# Side-chain swaps in a nanobody against a DUF1934 protein

The target was a DUF1934 domain-containing protein from Sporolactobacillaceae, possibly a single domain of it. The site consisted mostly of β-strands, together with adjoining loops.

Target sequence: MNNVNRSYTDKQAADFQQPVMIHLISKVMRPDGPTEEMELYTDGVLYKKGAVFYLRYREEVKDIGPVDHTIKIQDGEGMILRKGPVAMRQPLKAGASTEGTYETPLGMMRTLTETDRCHVRWHEEQGCGHIDLGYHLYLQGQDVGWFHLNFQLKKAH

Starting nanobody: QVQLVESGGGSVQAGGSLRLSCAASGYTSDIRIMGWFRQAPGKEREGVAALYRNSGATYYADSVKGRFTVSLDNAKNTVYLQMNSLKPEDTALYYCAALTPIFSGSGLLILRIYWGQGTQVTVSA

Structure prediction before any mutation:
Amino acid sequence: MNNVNRSYTDKQAADFQQPVMIHLISKVMRPDGPTEEMELYTDGVLYKKGAVFYLRYREEVKDIGPVDHTIKIQDGEGMILRKGPVAMRQPLKAGASTEGTYETPLGMMRTLTETDRCHVRWHEEQGCGHIDLGYHLYLQGQDVGWFHLNFQLKKAH
Amino acid sequence: QVQLVESGGGSVQAGGSLRLSCAASGYTSDIRIMGWFRQAPGKEREGVAALYRNSGATYYADSVKGRFTVSLDNAKNTVYLQMNSLKPEDTALYYCAALTPIFSGSGLLILRIYWGQGTQVTVSA
Repeated sequence: MNNVNRSYTDKQAADFQQPVMIHLISKVMRPDGPTEEMELYTDGVLYKKGAVFYLRYREEVKDIGPVDHTIKIQDGEGMILRKGPVAMRQPLKAGASTEGTYETPLGMMRTLTETDRCHVRWHEEQGCGHIDLGYHLYLQGQDVGWFHLNFQLKKAH
Repeated sequence: QVQLVESGGGSVQAGGSLRLSCAASGYTSDIRIMGWFRQAPGKEREGVAALYRNSGATYYADSVKGRFTVSLDNAKNTVYLQMNSLKPEDTALYYCAALTPIFSGSGLLILRIYWGQGTQVTVSA
């Protein structure tokens, strides 16, 4: 099987659903504060539907409760969806600004996301991959900061 | 933790004025937005006025523009709502709210909302 056929087949490979272990490393740099680095280890499911990947996982957020995350992604474009005590829809498009929503009891607030990184890679033979999101976030026009979310994914046993 | 304590509610005749106060205590340095909500019986809670702490920008619901003024004393961590030309339809339980941006263990932006206990405003015809 030659490399060209594998590359083409990988982009058109059959849809799948794959339980994964997730190691998320997040960096947030506030406009007037230090860079914060955070980690999350959790389980989730990676779906492939056509050229698009969906990563779904649940985060137990201290004092807030469970938040369900869906990361819809293909190279250069994506969507962050969160449901639960935090509900938001954050489109991403590399090299562009996109508008999203952040729901609160105060009403729906608008977000603006300036995206510089939006990558996904899955290596079926090795059973691993990553999702890499980098963006600048504004909430109702106020600078929130720069975010770099790096998801390291491995097939679950 | 942030605690919010409202005061200044009461009964007035239409056309009157009231001033609500809300003092914040606890971890107040991270509060970015303070504001006022109200809920009349049988209705959903609605935003009335808000103030962005760092910029001083304000927001008002259309129904209160020109009559209500929100202000903040940063030194006292106290937000005020000056309510003038009150109407019977302003009758409601008024809540103070404070919004803080926090980040989860994954870096998720969370706008944590702290609510006061509410203070009753009653406007008679």

Numbering runs sequentially along each chain, without an antibody scheme. All structures and outcomes here were computed, and no affinity was measured.

The starting nanobody laid CDR3 across the strands, with CDR2 beside the loop holding target Q140. Each variant was built on the best design so far and compared with it.

## R32L/G105P

R32L/G105P was a predicted gain for binding, and both swaps were carried forward. In CDR1, R32 had sat near the like-charged target R30. Leucine packed against target Q142 instead, and binder D30 gained a salt bridge to R30. In CDR3, proline traded glycine's backbone hydrogen bond with target E39 for one with S26 and packed on L40. Relief of repulsion and a stiffer loop were both plausible causes.

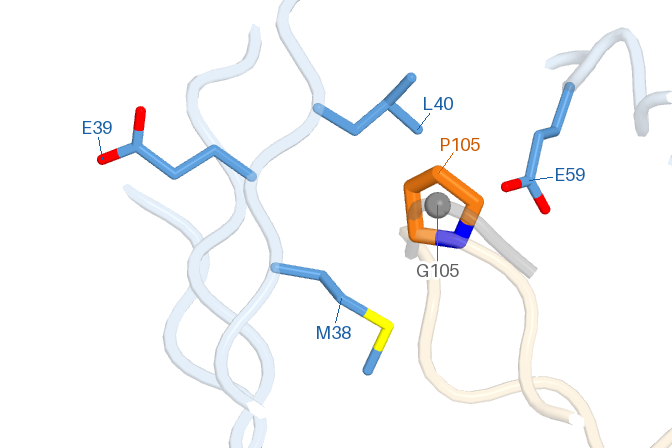
G105P near target M38, E39, L40 and E59, with the old side chain gray, the new one orange and target residues blue. Only one of the repeated predictions is pictured each time, with dashes for its possible hydrogen bonds; some don't hold up in repeat predictions, and the text doesn't count them.

## L32M/L109Y

Predicted binding after L32M/L109Y was worse than that of the best design so far. Methionine kept leucine's contact with target Q142. In CDR3, tyrosine retained the backbone bond to target Y102 and the packing on Y102 and V144, adding L137, L139 and F147. However, binder N54 lost its backbone bond to Q142, and S106 its bond to target Y57, so the extra bulk may have unsettled other contacts.

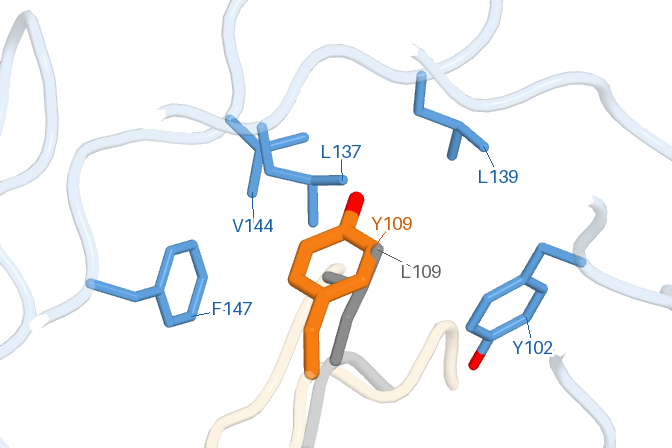
L109Y among target Y102, L137, L139, V144 and F147.

## Y52R/P101G

With Y52R/P101G, affinity was expected to hold steady, and neither swap was kept. In CDR2, Y52 had packed on target M109 and Q140, whereas arginine hydrogen-bonded to the backbone of Q140 and G141. In CDR3, P101 had only grazed target R30, and glycine made a backbone bond to it. The new polar contacts may have offset the lost ring packing.

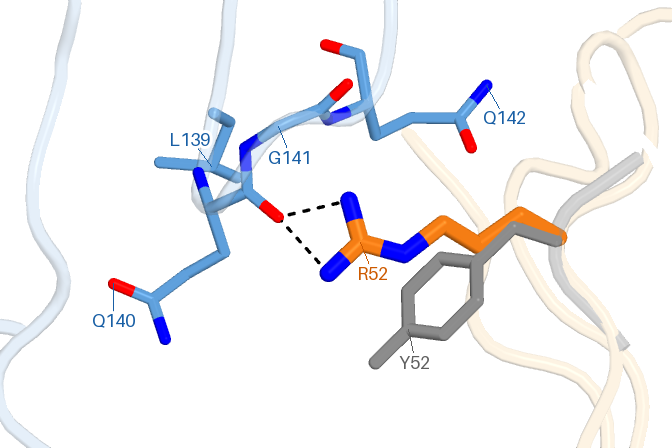
Y52R beside target L139, Q140, G141 and Q142, with the old binder laid onto the new pose.

## L32G/A50V/Y59F/L109V

The modelled grip of the L32G/A50V/Y59F/L109V variant loosened. Glycine gave up most of the contact with target Q142. In CDR2, V50 lost alanine's faint touch on target L106, and F59 no longer packed there as tyrosine had. V109 kept its backbone bond to target Y102 but packed on F147 in place of Y102 and V144. Packing thinned in several places, so no single swap could be blamed.

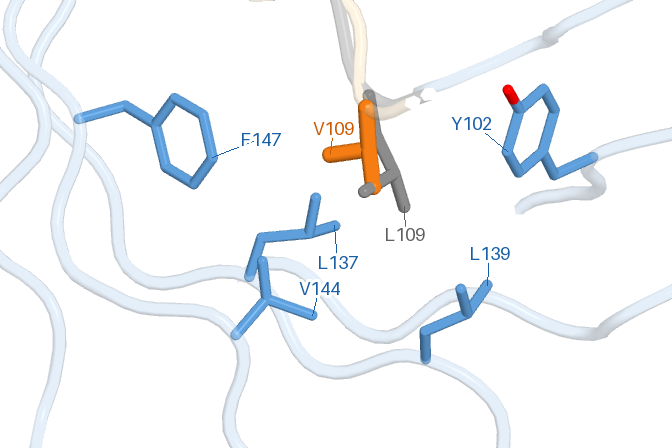
L109V with target Y102, L137, L139, V144 and F147.

## Y52R

Taken alone, Y52R was predicted to bind less tightly than the best design so far. Arginine lost the ring's packing on target M109 and only brushed Q140, without the hydrogen bonds seen earlier, while binder N54 lost its backbone bond to target Q142. A flexible, charged side chain seemed a poor substitute for the ring, and P101G had probably compensated in the earlier pairing.

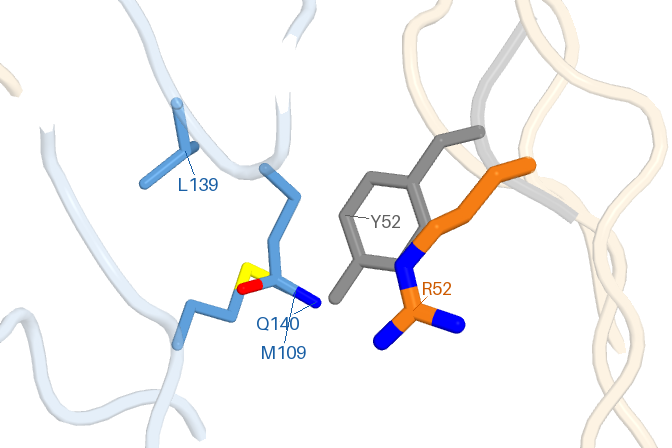
Y52R next to target M109, L139 and Q140.

## L32F/L108F

For L32F/L108F, computed affinity was similar to that of the best design so far, and the pair was left behind. F32 added target V144 to the Q142 contact. In CDR3, L108 had packed on target V67, R82 and V86, and phenylalanine also reached V61 and H69. Meanwhile binder F103 lost target M38, and S106 its backbone bond to R82, perhaps cancelling the added packing.

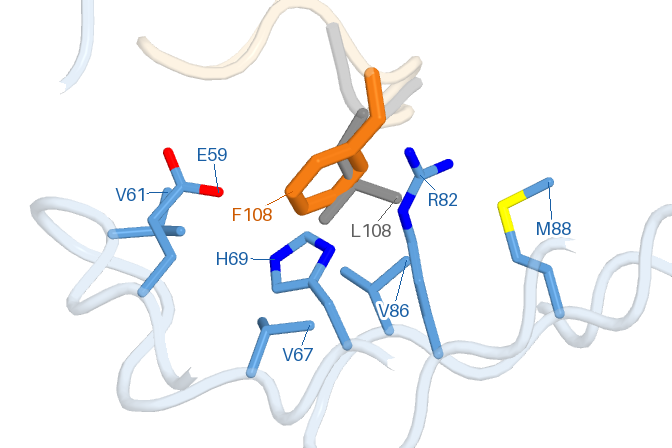
L108F amid target E59, V61, V67, H69, R82, V86 and M88.

## Y52T/A57L/F103K/S104A

Y52T/A57L/F103K/S104A was a predicted loss for binding. Threonine surrendered the Y52 packing, although L57 packed on target Q140, which alanine had only skimmed. In CDR3, F103 had lain against target V28, R30, M38, V144 and F147, and lysine left this largely hydrophobic patch for a salt bridge with E36. A104 still touched target V61 but lacked serine's hydroxyl for bonding to E59. The salt bridge apparently could not repay these combined losses.

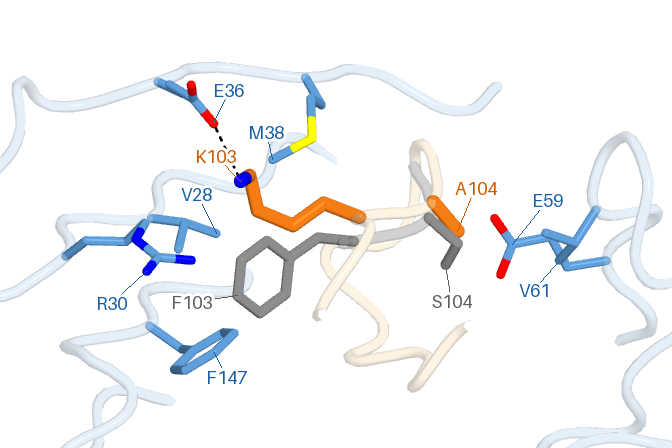
F103K and S104A with target V28, R30, E36, M38, E59, V61 and F147.

## D30T/Y59F/P105L/L108P

Modelled binding after D30T/Y59F/P105L/L108P was far worse than that of the best design so far. T30 lost the salt bridge to target R30, and F59 lost the packing on target L106. L105 added contacts with target M38 and E59, while P108 left V67 and V86 for L149 and a backbone bond to R82. Binder L109 lost both its backbone bond and its packing with target Y102, suggesting that moving the proline had reshaped CDR3.

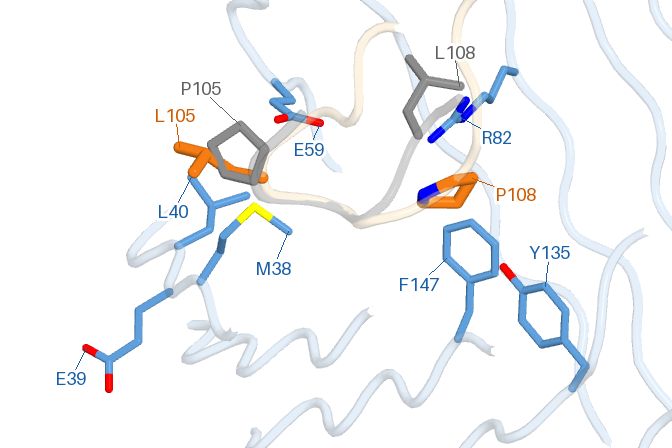
L108P and P105L near target M38, E39, L40, E59, R82, Y135 and F147.

## L108Y

With L108Y, affinity was predicted to fall. Tyrosine kept leucine's packing on target V67, R82 and V86 and added a hydrogen bond to the V86 backbone, but binder F103 lost target M38. Phenylalanine, paired with L32F, had lost that contact too without a net penalty. Burying the hydroxyl may have been costly, though the contacts did not settle this.

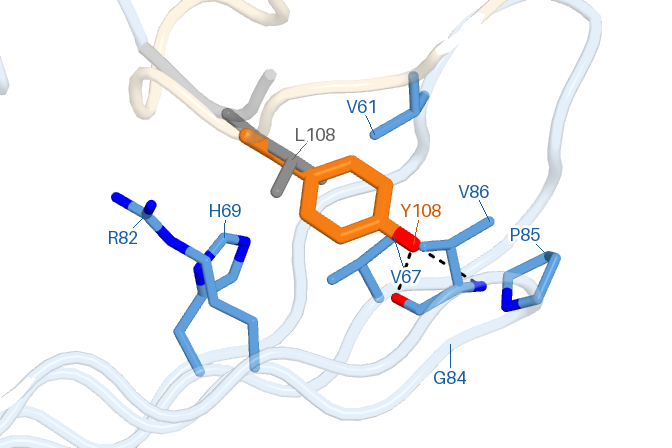
L108Y beside target V61, V67, H69, R82, G84, P85 and V86.

## I110F

The predicted grip of the I110F variant weakened. This CDR3 isoleucine had packed on target I64, and the ring reached V61 as well. Yet binder S106 lost its bonds to target Y57 and R82, gaining one to S26, and binder L108 came off V86. The larger side chain probably nudged the loop out of its seat.

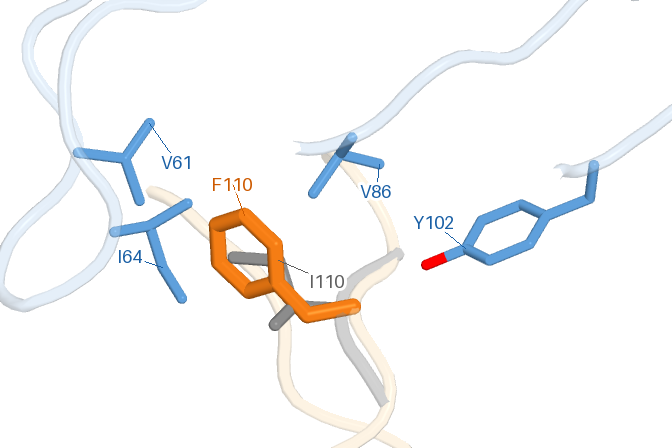
I110F with target V61, I64, V86 and Y102.

## D30Y/L32D/P105I/G107T

D30Y/L32D/P105I/G107T was expected to bind far less tightly than the best design so far. Y30 lost the salt bridge to target R30, and D32 retained little of leucine's packing on Q142. I105 kept proline's contacts and added a backbone bond to target E59. In CDR3, G107 had lightly touched target S26, R82, F147 and L149, whereas threonine pressed on S26, V28, F147 and L149, and binder F103 lost M38. Crowding and the CDR1 losses could both have contributed.

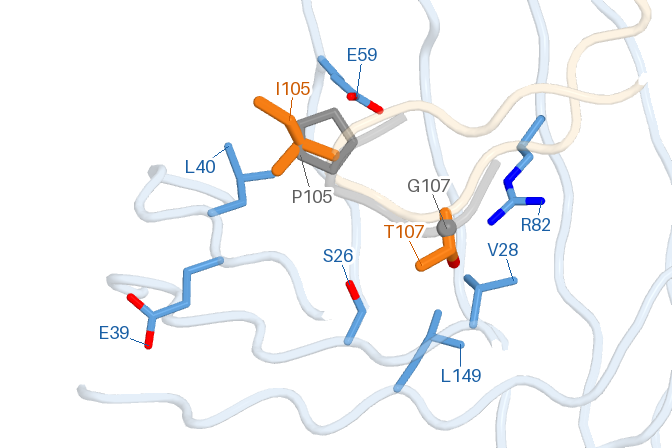
P105I and G107T among target S26, V28, E39, L40, E59, R82 and L149.

## G107E

For G107E, computed affinity was far lower than that of the best design so far. Where glycine had made only light contact, glutamate packed on target S26, V28, F147 and L149 and hydrogen-bonded to the backbone of K27 and H148. Binder F103 again lost target M38. A carboxylate in this mostly hydrophobic spot would be costly to desolvate, and the similar contacts of threonine suggested there was little room for a side chain.

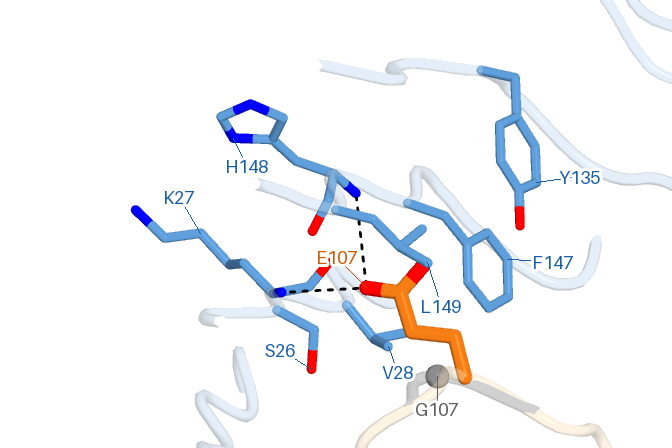
G107E against target S26, K27, V28, Y135, F147, H148 and L149.

## Y52F

Y52F was a large predicted gain for binding and was carried forward. The ring kept its packing on target M109 and Q140 and added L139 and Q142. Binder A50 now packed on target L106 and S55 gained a backbone bond to Q142, although L111 lost L139. Removing the hydroxyl probably let the ring settle deeper without burying a polar group, consistent with the setback from arginine alone.

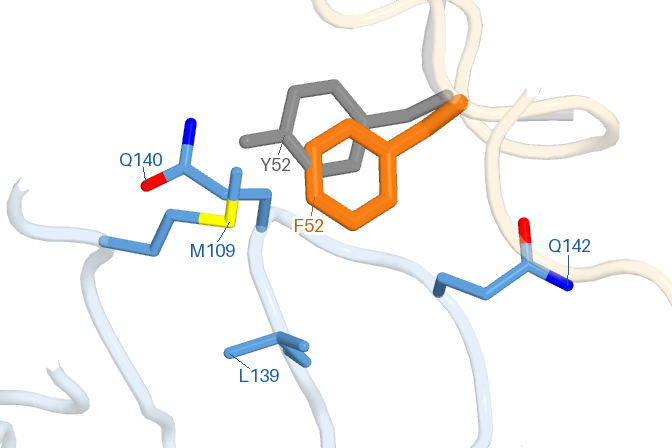
Y52F with target M109, L139, Q140 and Q142.

## L99W/P105G

Predicted binding after L99W/P105G was on par with that of the best design so far, and neither swap was retained. In CDR3, tryptophan packed on target L106, which leucine had scarcely reached, but binder A50 lost that contact. Glycine gave up proline's packing on target L40, kept the backbone bond to S26 and added one to E59. Proline thus looked dispensable, at least alongside W99.

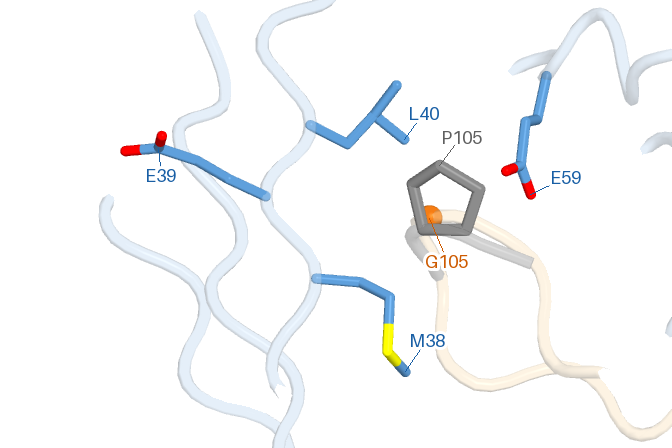
P105G near target M38, E39, L40 and E59.

## L108A

With L108A, affinity was expected to stay level, so leucine remained for the time being. Alanine kept target R82 but lost V67 and V86, while binder I110 picked up V86. Leucine's bulk seemed to contribute little, perhaps because a neighbour could partly cover for it.

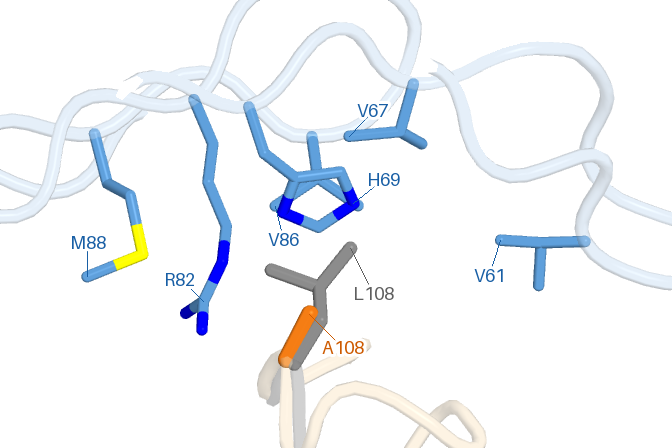
L108A with target V61, V67, H69, R82, V86 and M88.

## R53T/N54K/Y59H/L108A

The modelled grip of the R53T/N54K/Y59H/L108A variant tightened, and all four swaps were kept. In CDR2, R53 had hardly met target Q142, whereas threonine made side-chain and backbone hydrogen bonds to it. K54 preserved asparagine's Q142 contacts and added a salt bridge to target D32. H59 kept tyrosine's bond to the backbone of target L106 but shifted its packing from L106 to M109. A108 again packed only on R82. Since L108A alone had been neutral, the gain probably came from the CDR2 swaps as a group.

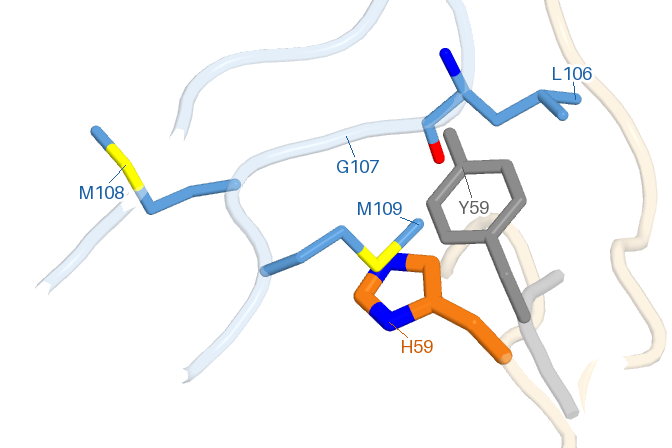
Y59H beside target L106, G107, M108 and M109.

## What the target wants from a binder

The best design overall carried R32L/Y52F/R53T/N54K/Y59H/G105P/L108A. It had a confidently modelled interface and was predicted to bind far better than the start.

Final nanobody: QVQLVESGGGSVQAGGSLRLSCAASGYTSDILIMGWFRQAPGKEREGVAALFTKSGATHYADSVKGRFTVSLDNAKNTVYLQMNSLKPEDTALYYCAALTPIFSPSGALILRIYWGQGTQVTVSA

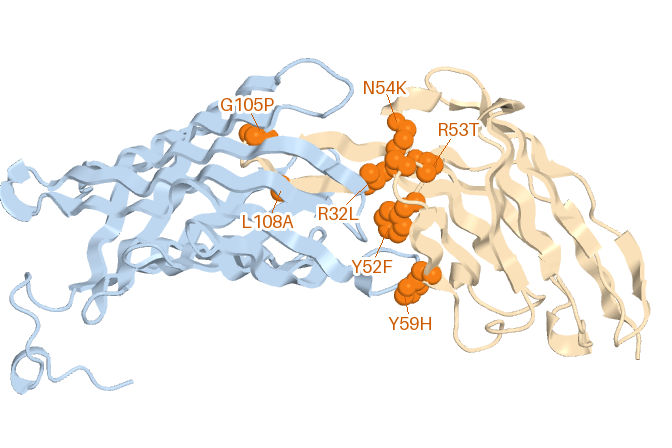
The final complex, with the target pale blue, the binder pale orange and side chains that differ from the start as orange spheres.

In CDR2, the predictions favored phenylalanine at 52 against target M109, L139, Q140 and Q142, the clearest gain from a single swap. Around it they favored polar residues bonding to target Q142, D32 and the L106 backbone. In CDR1, the preferred combination was aspartate at 30, facing target R30, with an uncharged, hydrophobic residue at 32, though neither position was varied alone.

In CDR3, the predictions favored keeping F103 on the patch around target V28 and F147, S104 and S106 bonded to target E59, and L109 against target Y102. Glycine was preferred at 107 and isoleucine at 110, while alanine sufficed at 108. They argued against glutamate at 107, tyrosine at 108, phenylalanine at 110 and a lone arginine swap at 52. Extra bulk in CDR3 repeatedly added local contacts without improving predicted binding, often while neighbouring contacts were lost.